User: The target is a Micromonospora protein of peptidase inhibitor family I36, possibly a single domain of it: MSRRTIRRPVTVAAAAFTLVAAGGFVGPSPASAHWACGRKPPPDRDSTGGHYTRGVTEVMRSGSSTDCGGTGWTDADSPLDYHCYALNIHGYETWTYVVNTAGVGGWIRDDRLNDGGSRVWCPNQTV
The starting design is a 79-residue minibinder: MTKEELKKRFMEHVEELAEELPGKVSPEAFEAHFDGLENRGASPEEIVRKMLFNARAMNNKAIKEKLVDFLEEVLEELQ

Backbone model:
């Protein structure tokens, strides 16, 4: 009999690991906070400006993962409004929700943004 | 026109654009958006209309003009 229900909203050191009795122990996988594909966009929590992609056209996605389908694209000459950032579902990279001046919005991986993405954590992320 | 034929024409145009504007165009970005629309069940006309909206939102004039001209032509063929 095993009890494994401790979940954390972040990937930092506080992740709890539980023992799986009998048949072998499978180490717990900390849930990562992410934005599910197709989920309603997060609120605009980042009021900073001067945001662009890194010089090529980029796809915007329906969630904080390359597994999420594209919702649009933008170019390097389009200023972006950041809302906030989330992790991917695996917890190893950050994504920012952006909106261009025409109201096209979606998630872009932070390494594709000129300043590495938003510094503001999105509320109510899925775990 | 089938979605497969549309995608082929679209990606050929995007690849030409990437060659004309080195370092400015990522064909991967356009393919990912096309695939996202296709996976949601969009018709060829719906795909072109959504792409046209995105193309008109671009600020790079060379990218915008070439995409808009192409997508308007394709839309006309679909109607």
């Amino acid at each position: 009999m095993s009890r494994r229900t401790i979940r954390r909203p972040v990937t930092v050191a506080a992740a709890a690991f539980t023992l799986v009795a009998a048949g072998g122990f499978v180490g717990p996988s900390p849930a990562s906070a992410h934005w599910a594909c197709g989920r309603k966009p997060p609120p605009d929590r980042d009021s900073t400006g001067g945001h662009y992609t890194r010089g090529v056209t980029e796809v915007m996605r329906s969630g904080s993962s390359t597994d999420c389908g594209g919702t649009g694209w933008t170019d390097a000459d389009s200023p972006l409004d950041y809302h906030c950032y989330a992790l991917n579902i695996h917890g190893y990279e950050t994504w920012t929700y952006v909106v261009n001046t025409a109201g096209v919005g979606g998630w872009i991986r932070d390494d594709r943004l000129n300043d590495g993405g938003s510094r503001v954590w999105c509320p109510n992320q899925t775990v | 026109m089938t979605k497969e034929e549309l995608k082929k024409r679209f990606m050929e145009h995007v690849e030409e654009l990437a060659e004309e504007l080195p370092g400015k165009v990522s064909p991967e970005a356009f393919e990912a958006h096309f695939d996202g629309l296709e996976n949601r069940g969009a018709s060829p006309e719906e795909i072109v209309r959504k792409m046209l909206f995105n193309a008109r939102a671009m600020n790079n004039k060379a990218i915008k003009e070439k995409l808009v001209d192409f997508l308007e032509e394709v839309l006309e063929e679909l109607q």
Where do they meet?

Model: On the target's strands around V59, T71 to T74 and V104, and the loops carrying T57, D75 to S78 and A102. The binder presents helices 2 and 3 and adjoining loops. Every structure and binding effect here comes from computation, not experiment.

User: Assume F30Y is introduced into the binder. Is binding predicted to drop?

Model: Yes, sharply. F30, in helix 2, rests against target T57 and W73, whereas the tyrosine variant has no reliable pose. The added hydroxyl may be hard to accommodate there.

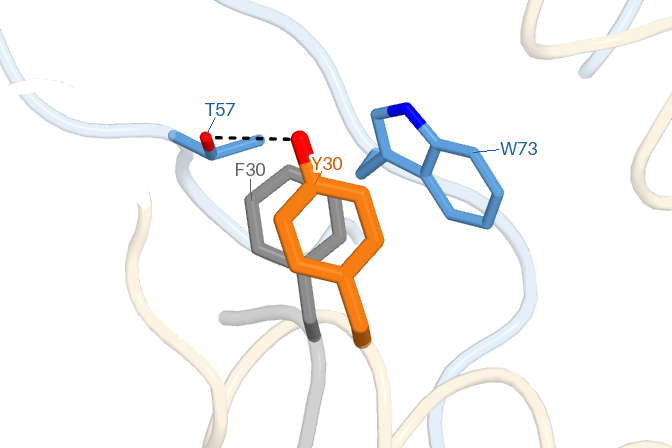
F30Y beside target T57 and W73, with the old side chain gray, the new one orange and target residues blue. The close-ups each come from a single predicted structure, whose polar contacts are dashed; the description keeps to bonds found in a majority of the models.

User: Comment on whether A57M with N59H favours or disfavours binding.

Model: The pair strongly disfavours predicted binding. A57, in helix 3, touches target A102, while loop residue N59 touches target S78 and hydrogen-bonds through its backbone to D75. The variant cannot be placed confidently; either larger side chain might crowd these loops.

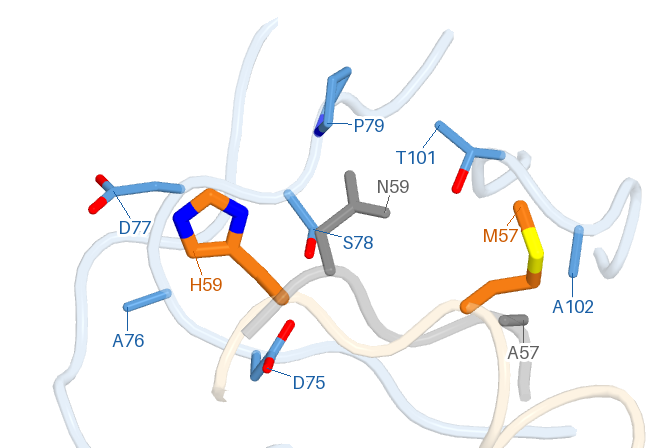
A57M and N59H near target D75, S78 and A102.

User: Do H33F, M51Q and N54H compromise binding relative to the incumbent, the best design so far?

Model: No, they bring a large predicted improvement and are carried forward. In helix 2, F33 gives up histidine's hydrogen bond to the target T71 backbone but still covers T71, G72 and W73. In helix 3, Q51 hydrogen-bonds to target W73, where methionine only packed. H54 retains asparagine's packing on target G72, W73 and V104 and its bond to the W73 backbone. Nearby, binder A57 gains a backbone bond to target T101, and N59 shifts its own from D75 to S78. This round cannot apportion the credit.

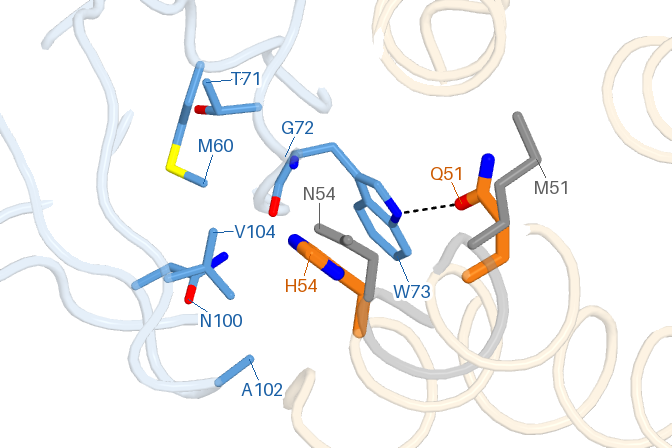
N54H and M51Q near target G72, W73 and V104.

User: Suppose the new incumbent takes F33Y and H54N. Does predicted binding fall?

Model: Yes, steeply, leaving no dependable pose. Both original rings lie against target G72 and W73. One gains a hydroxyl and the other reverts to asparagine, and either change could be responsible.

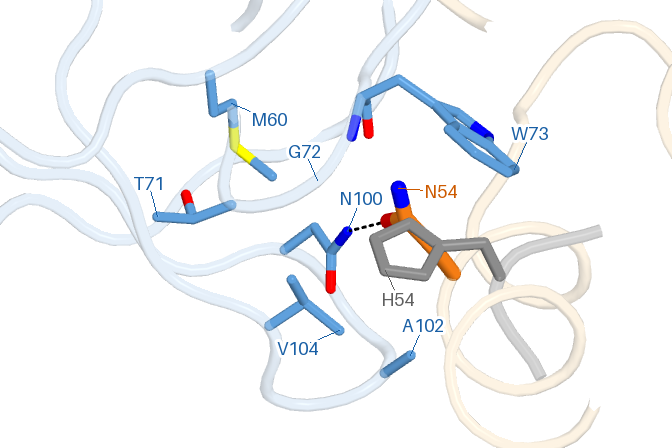
H54N near target G72, W73 and V104.

User: Does N59K favour or disfavour binding?

Model: It heavily disfavours binding in the model. In the incumbent, N59 nestles against target D77 and S78, hydrogen-bonding to the D77 backbone. Lysine might seem suited to an acidic loop, but its pose is uncertain, suggesting that a short amide's fit matters more than charge.

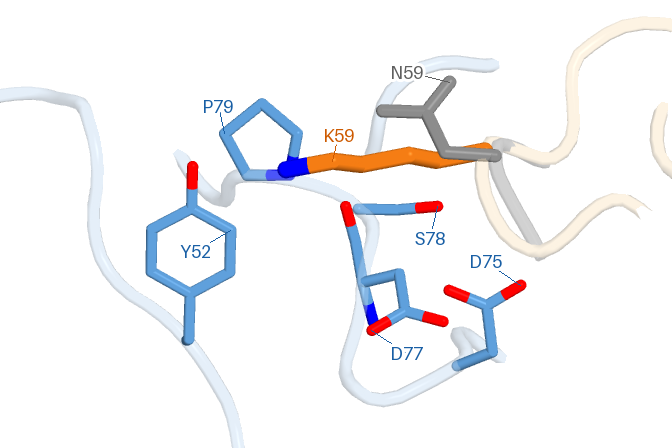
N59K, overlaid on the earlier design's pose, near target D75, D77 and S78.

User: Does N59G compromise binding?

Model: Yes, the predicted loss is large. Glycine makes backbone bonds to target D75 and S78 but loses the D77 contacts. Binder Q51 and H54 also lose their bonds to target W73, and A57 its bond to T101. Asparagine may therefore steady the wider interface.

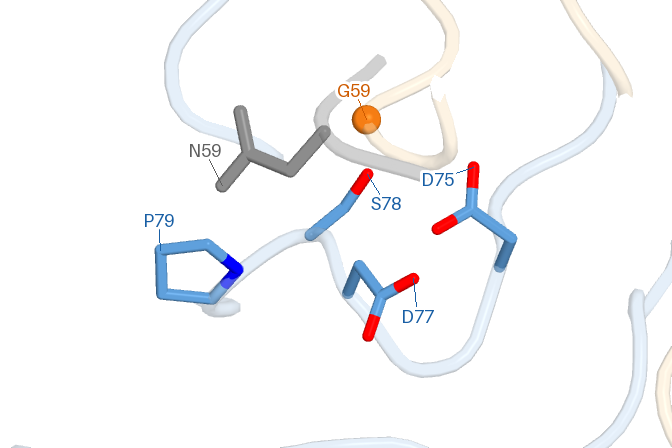
N59G near target D75, D77 and S78.

User: Assume A29M, F33Y and N60Q go in together. Is binding expected to drop?

Model: Yes, considerably, and the docking becomes uncertain. A29 sits against target E58 and V59, F33 covers T71 to W73, and loop residue N60 bonds to D75 and D77. All three grow, so crowding is plausible.

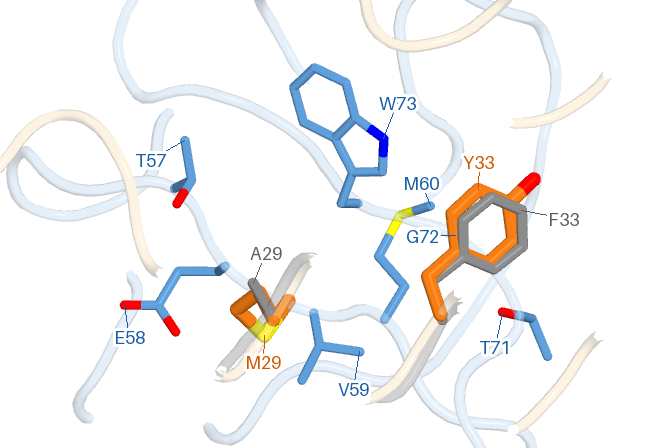
F33Y and A29M, overlaid on the earlier design's pose, near target E58, V59 and W73.

User: Comment on S26G, F30D and L67K together.

Model: They strongly disfavour modelled binding, with no trustworthy pose. S26 makes a backbone bond to target T57, and glycine could loosen its loop. F30 and helix 4's L67 both touch target W73, where replacing greasy groups with charges is probably costly.

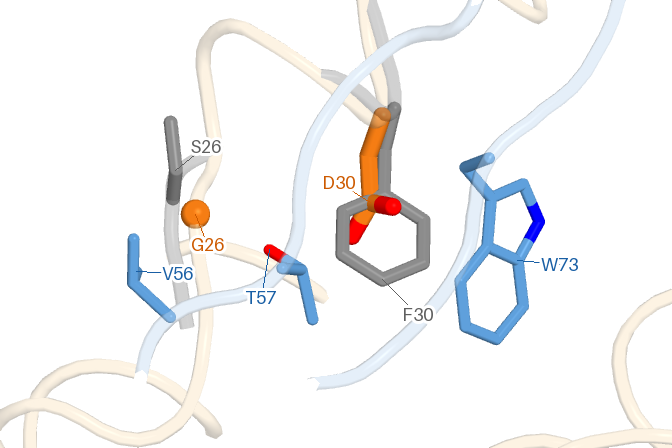
F30D and S26G, overlaid on the earlier design's pose, near target T57 and W73.

User: Does F33H alone compromise binding?

Model: Yes, severely, according to the prediction, and no clear pose emerges. This reversal suggests F33 contributes to the third round's gain. Target T71, G72 and W73 seem to prefer a nonpolar ring, even though histidine offers a hydrogen bond in the starting design.

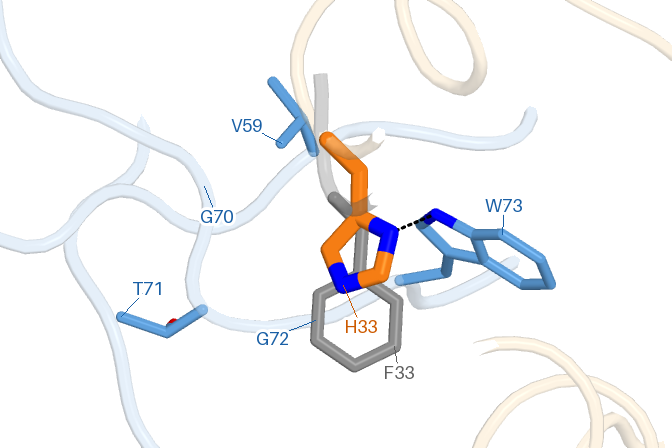
F33H beside target T71, G72 and W73.

User: With F30L and I63V, is binding predicted to drop?

Model: Yes, markedly. F30 and helix 4's I63 both flank target W73, and the variant lacks a convincing pose. Both replacements are hydrophobic but smaller, so they may leave gaps.

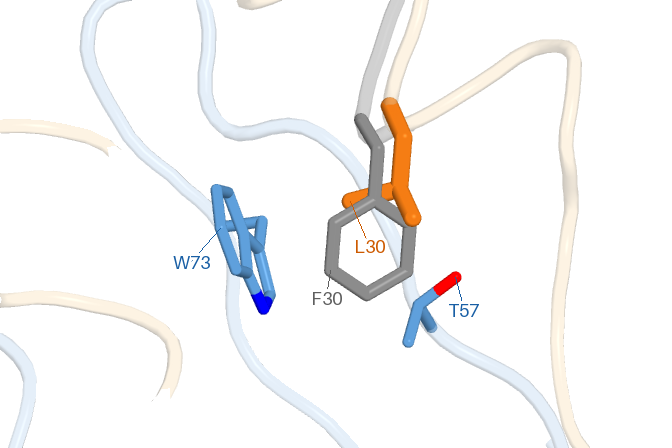
F30L beside target T57 and W73.

User: Do A32Q and R40E favour or disfavour binding?

Model: They greatly disfavour predicted binding, leaving the placement unresolved. In helix 2, A32 touches target V59 and R40 bonds to the G70 backbone. Glutamine needs more room, and glutamate cannot donate a bond to a carbonyl; either could matter.

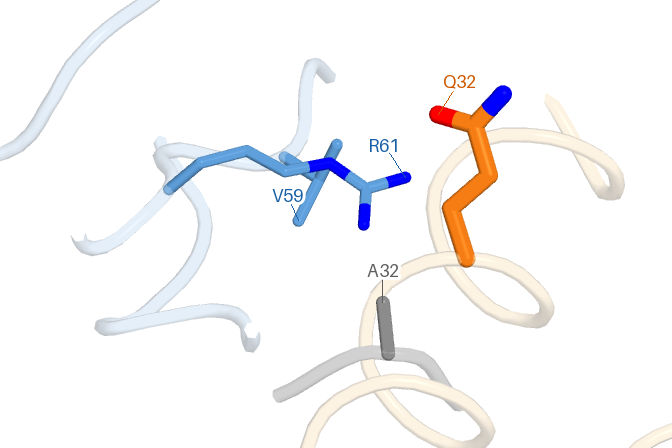
A32Q near target V59 and R61.

User: Do K24E, A29S and A57Q compromise binding?

Model: Yes, the computed result is far worse, without a firm pose. Loop residue K24 pairs backbone to backbone with target T57, which glutamate could also do. Making the alanines against target V59 and A102 polar may be the problem, but neither is isolated.

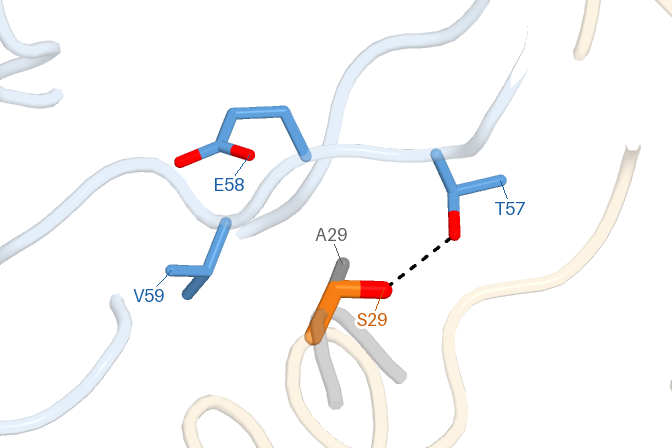
A29S beside target T57, E58 and V59.

User: Assume F33Y, R40L and M58R are introduced. Does predicted binding decline?

Model: Yes, drastically, and no binding mode stands out. Besides the hydroxyl at 33, leucine cannot make R40's bond to target G70, and arginine puts a charge where loop residue M58 lies across target W73, T74 and D75. Any could contribute.

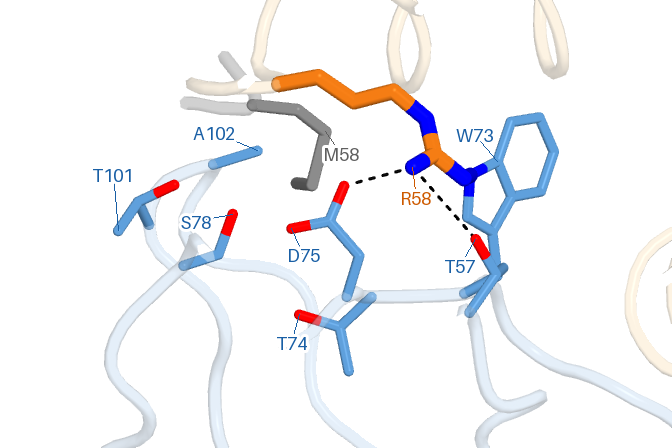
M58R near target W73, T74 and D75.

User: Comment on the effect of K24M, V25A and I63R.

Model: They strongly disfavour expected binding, and the pose is doubtful. K24 binds through its backbone and V25 only grazes target V56 and T57. Replacing I63 with a charge beside target W73 is thus a likely, though unproven, cause.

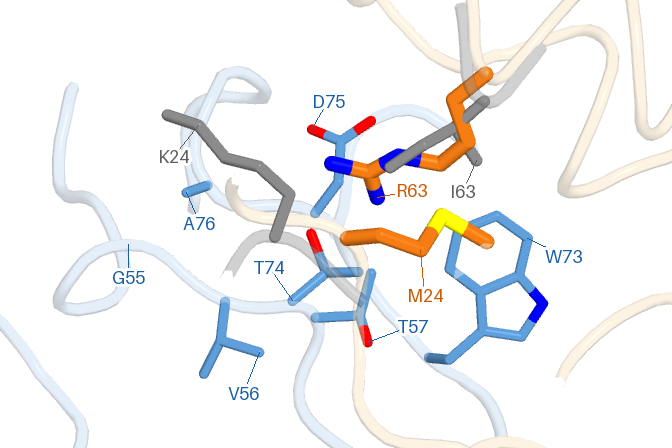
I63R and K24M, overlaid on the earlier design's pose, near target T57 and W73.

User: Do R40T and H54L compromise binding?

Model: Yes, predicted binding is much weaker. T40 loses the bond to target G70. L54 still packs on target G72, W73 and V104 but cannot bond to the W73 backbone, and binder Q51 loses its W73 bond too. Packing alone apparently does not replace these polar links.

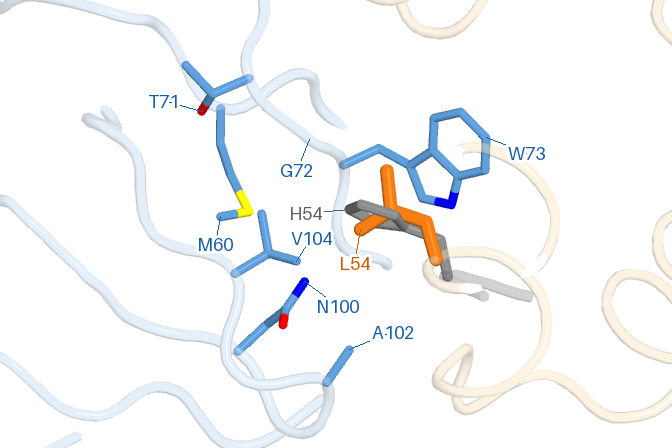
H54L near target G72, W73 and V104.

User: Suppose F30M and D69A are made. Is binding predicted to drop?

Model: No, it is predicted to rise, and both are kept. M30 touches target T57 and W73 as phenylalanine did, while position 69, in helix 4, has no lasting target contact either way. A flexible, unbranched side chain may fit better at 30, but the contacts neither explain the gain nor exclude a role for D69A.

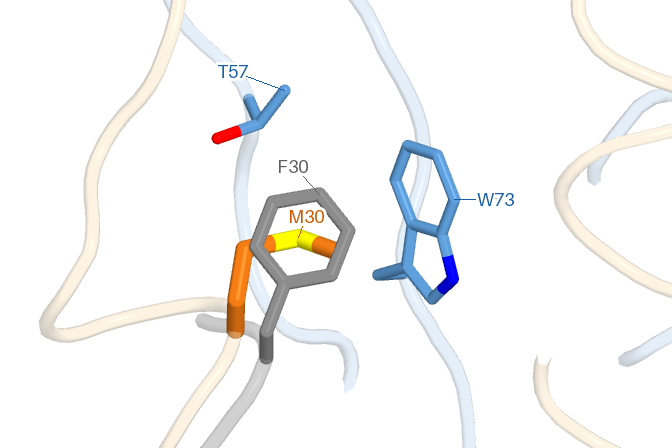
F30M beside target T57 and W73.

User: Does F53I favour or disfavour binding?

Model: It favours predicted binding and joins the incumbent. F53, in helix 3, packs against target A102, which isoleucine only brushes, while neighbouring binder H54 gains a hydrogen bond to target N100. Removing bulk may let that histidine settle better.

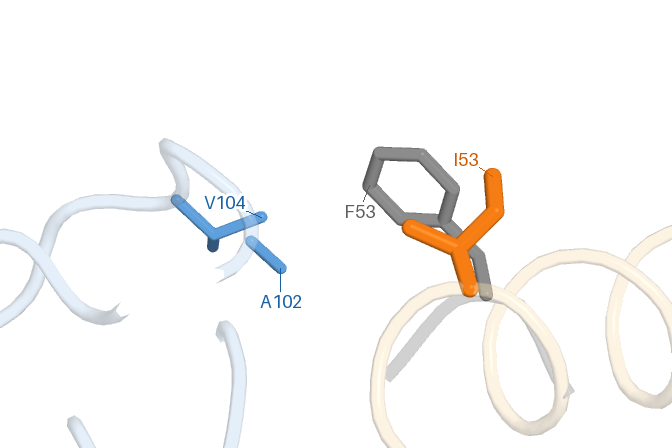
F53I near target A102 and V104.

User: Which design is best overall?

Model: The one carrying F30M, H33F, M51Q, F53I, N54H and D69A, with a confident modelled interface and far better predicted binding than the start: MTKEELKKRFMEHVEELAEELPGKVSPEAMEAFFDGLENRGASPEEIVRKQLIHARAMNNKAIKEKLVAFLEEVLEELQ

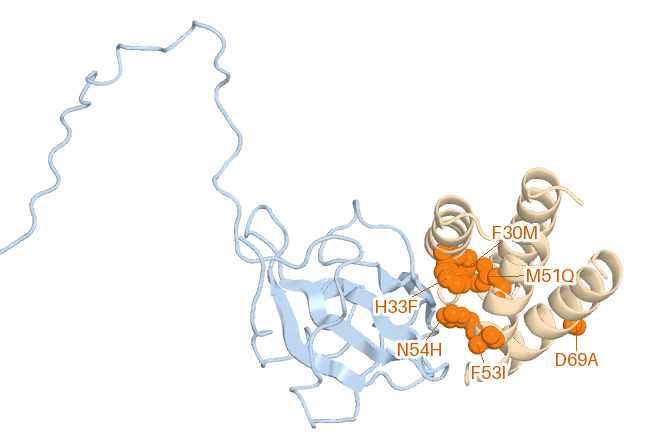
The final complex, with the target pale blue, the binder pale orange and side chains differing from the start as orange spheres.

User: What does this target want from a binder?

Model: The predictions favour surrounding target W73 with nonpolar binder residues M30, F33, M58, I63 and L67, plus hydrogen bonds from Q51 and H54. At the edges, they favour N59 and N60 against the target's D75 to S78 loop, R40 reaching G70, and backbone bonds from 24 and 26 to T57. Alanines at 29, 32 and 57 appear to suit their close contacts, and isoleucine is preferred to phenylalanine at 53.

Single substitutions argue against tyrosine at 30, histidine at 33, and lysine or glycine at 59. More tentatively, since the evidence comes from combinations, the predictions favour avoiding tyrosine at 33, charges around target W73, larger residues at those alanines, and loss of hydrogen bonding at 40 and 54.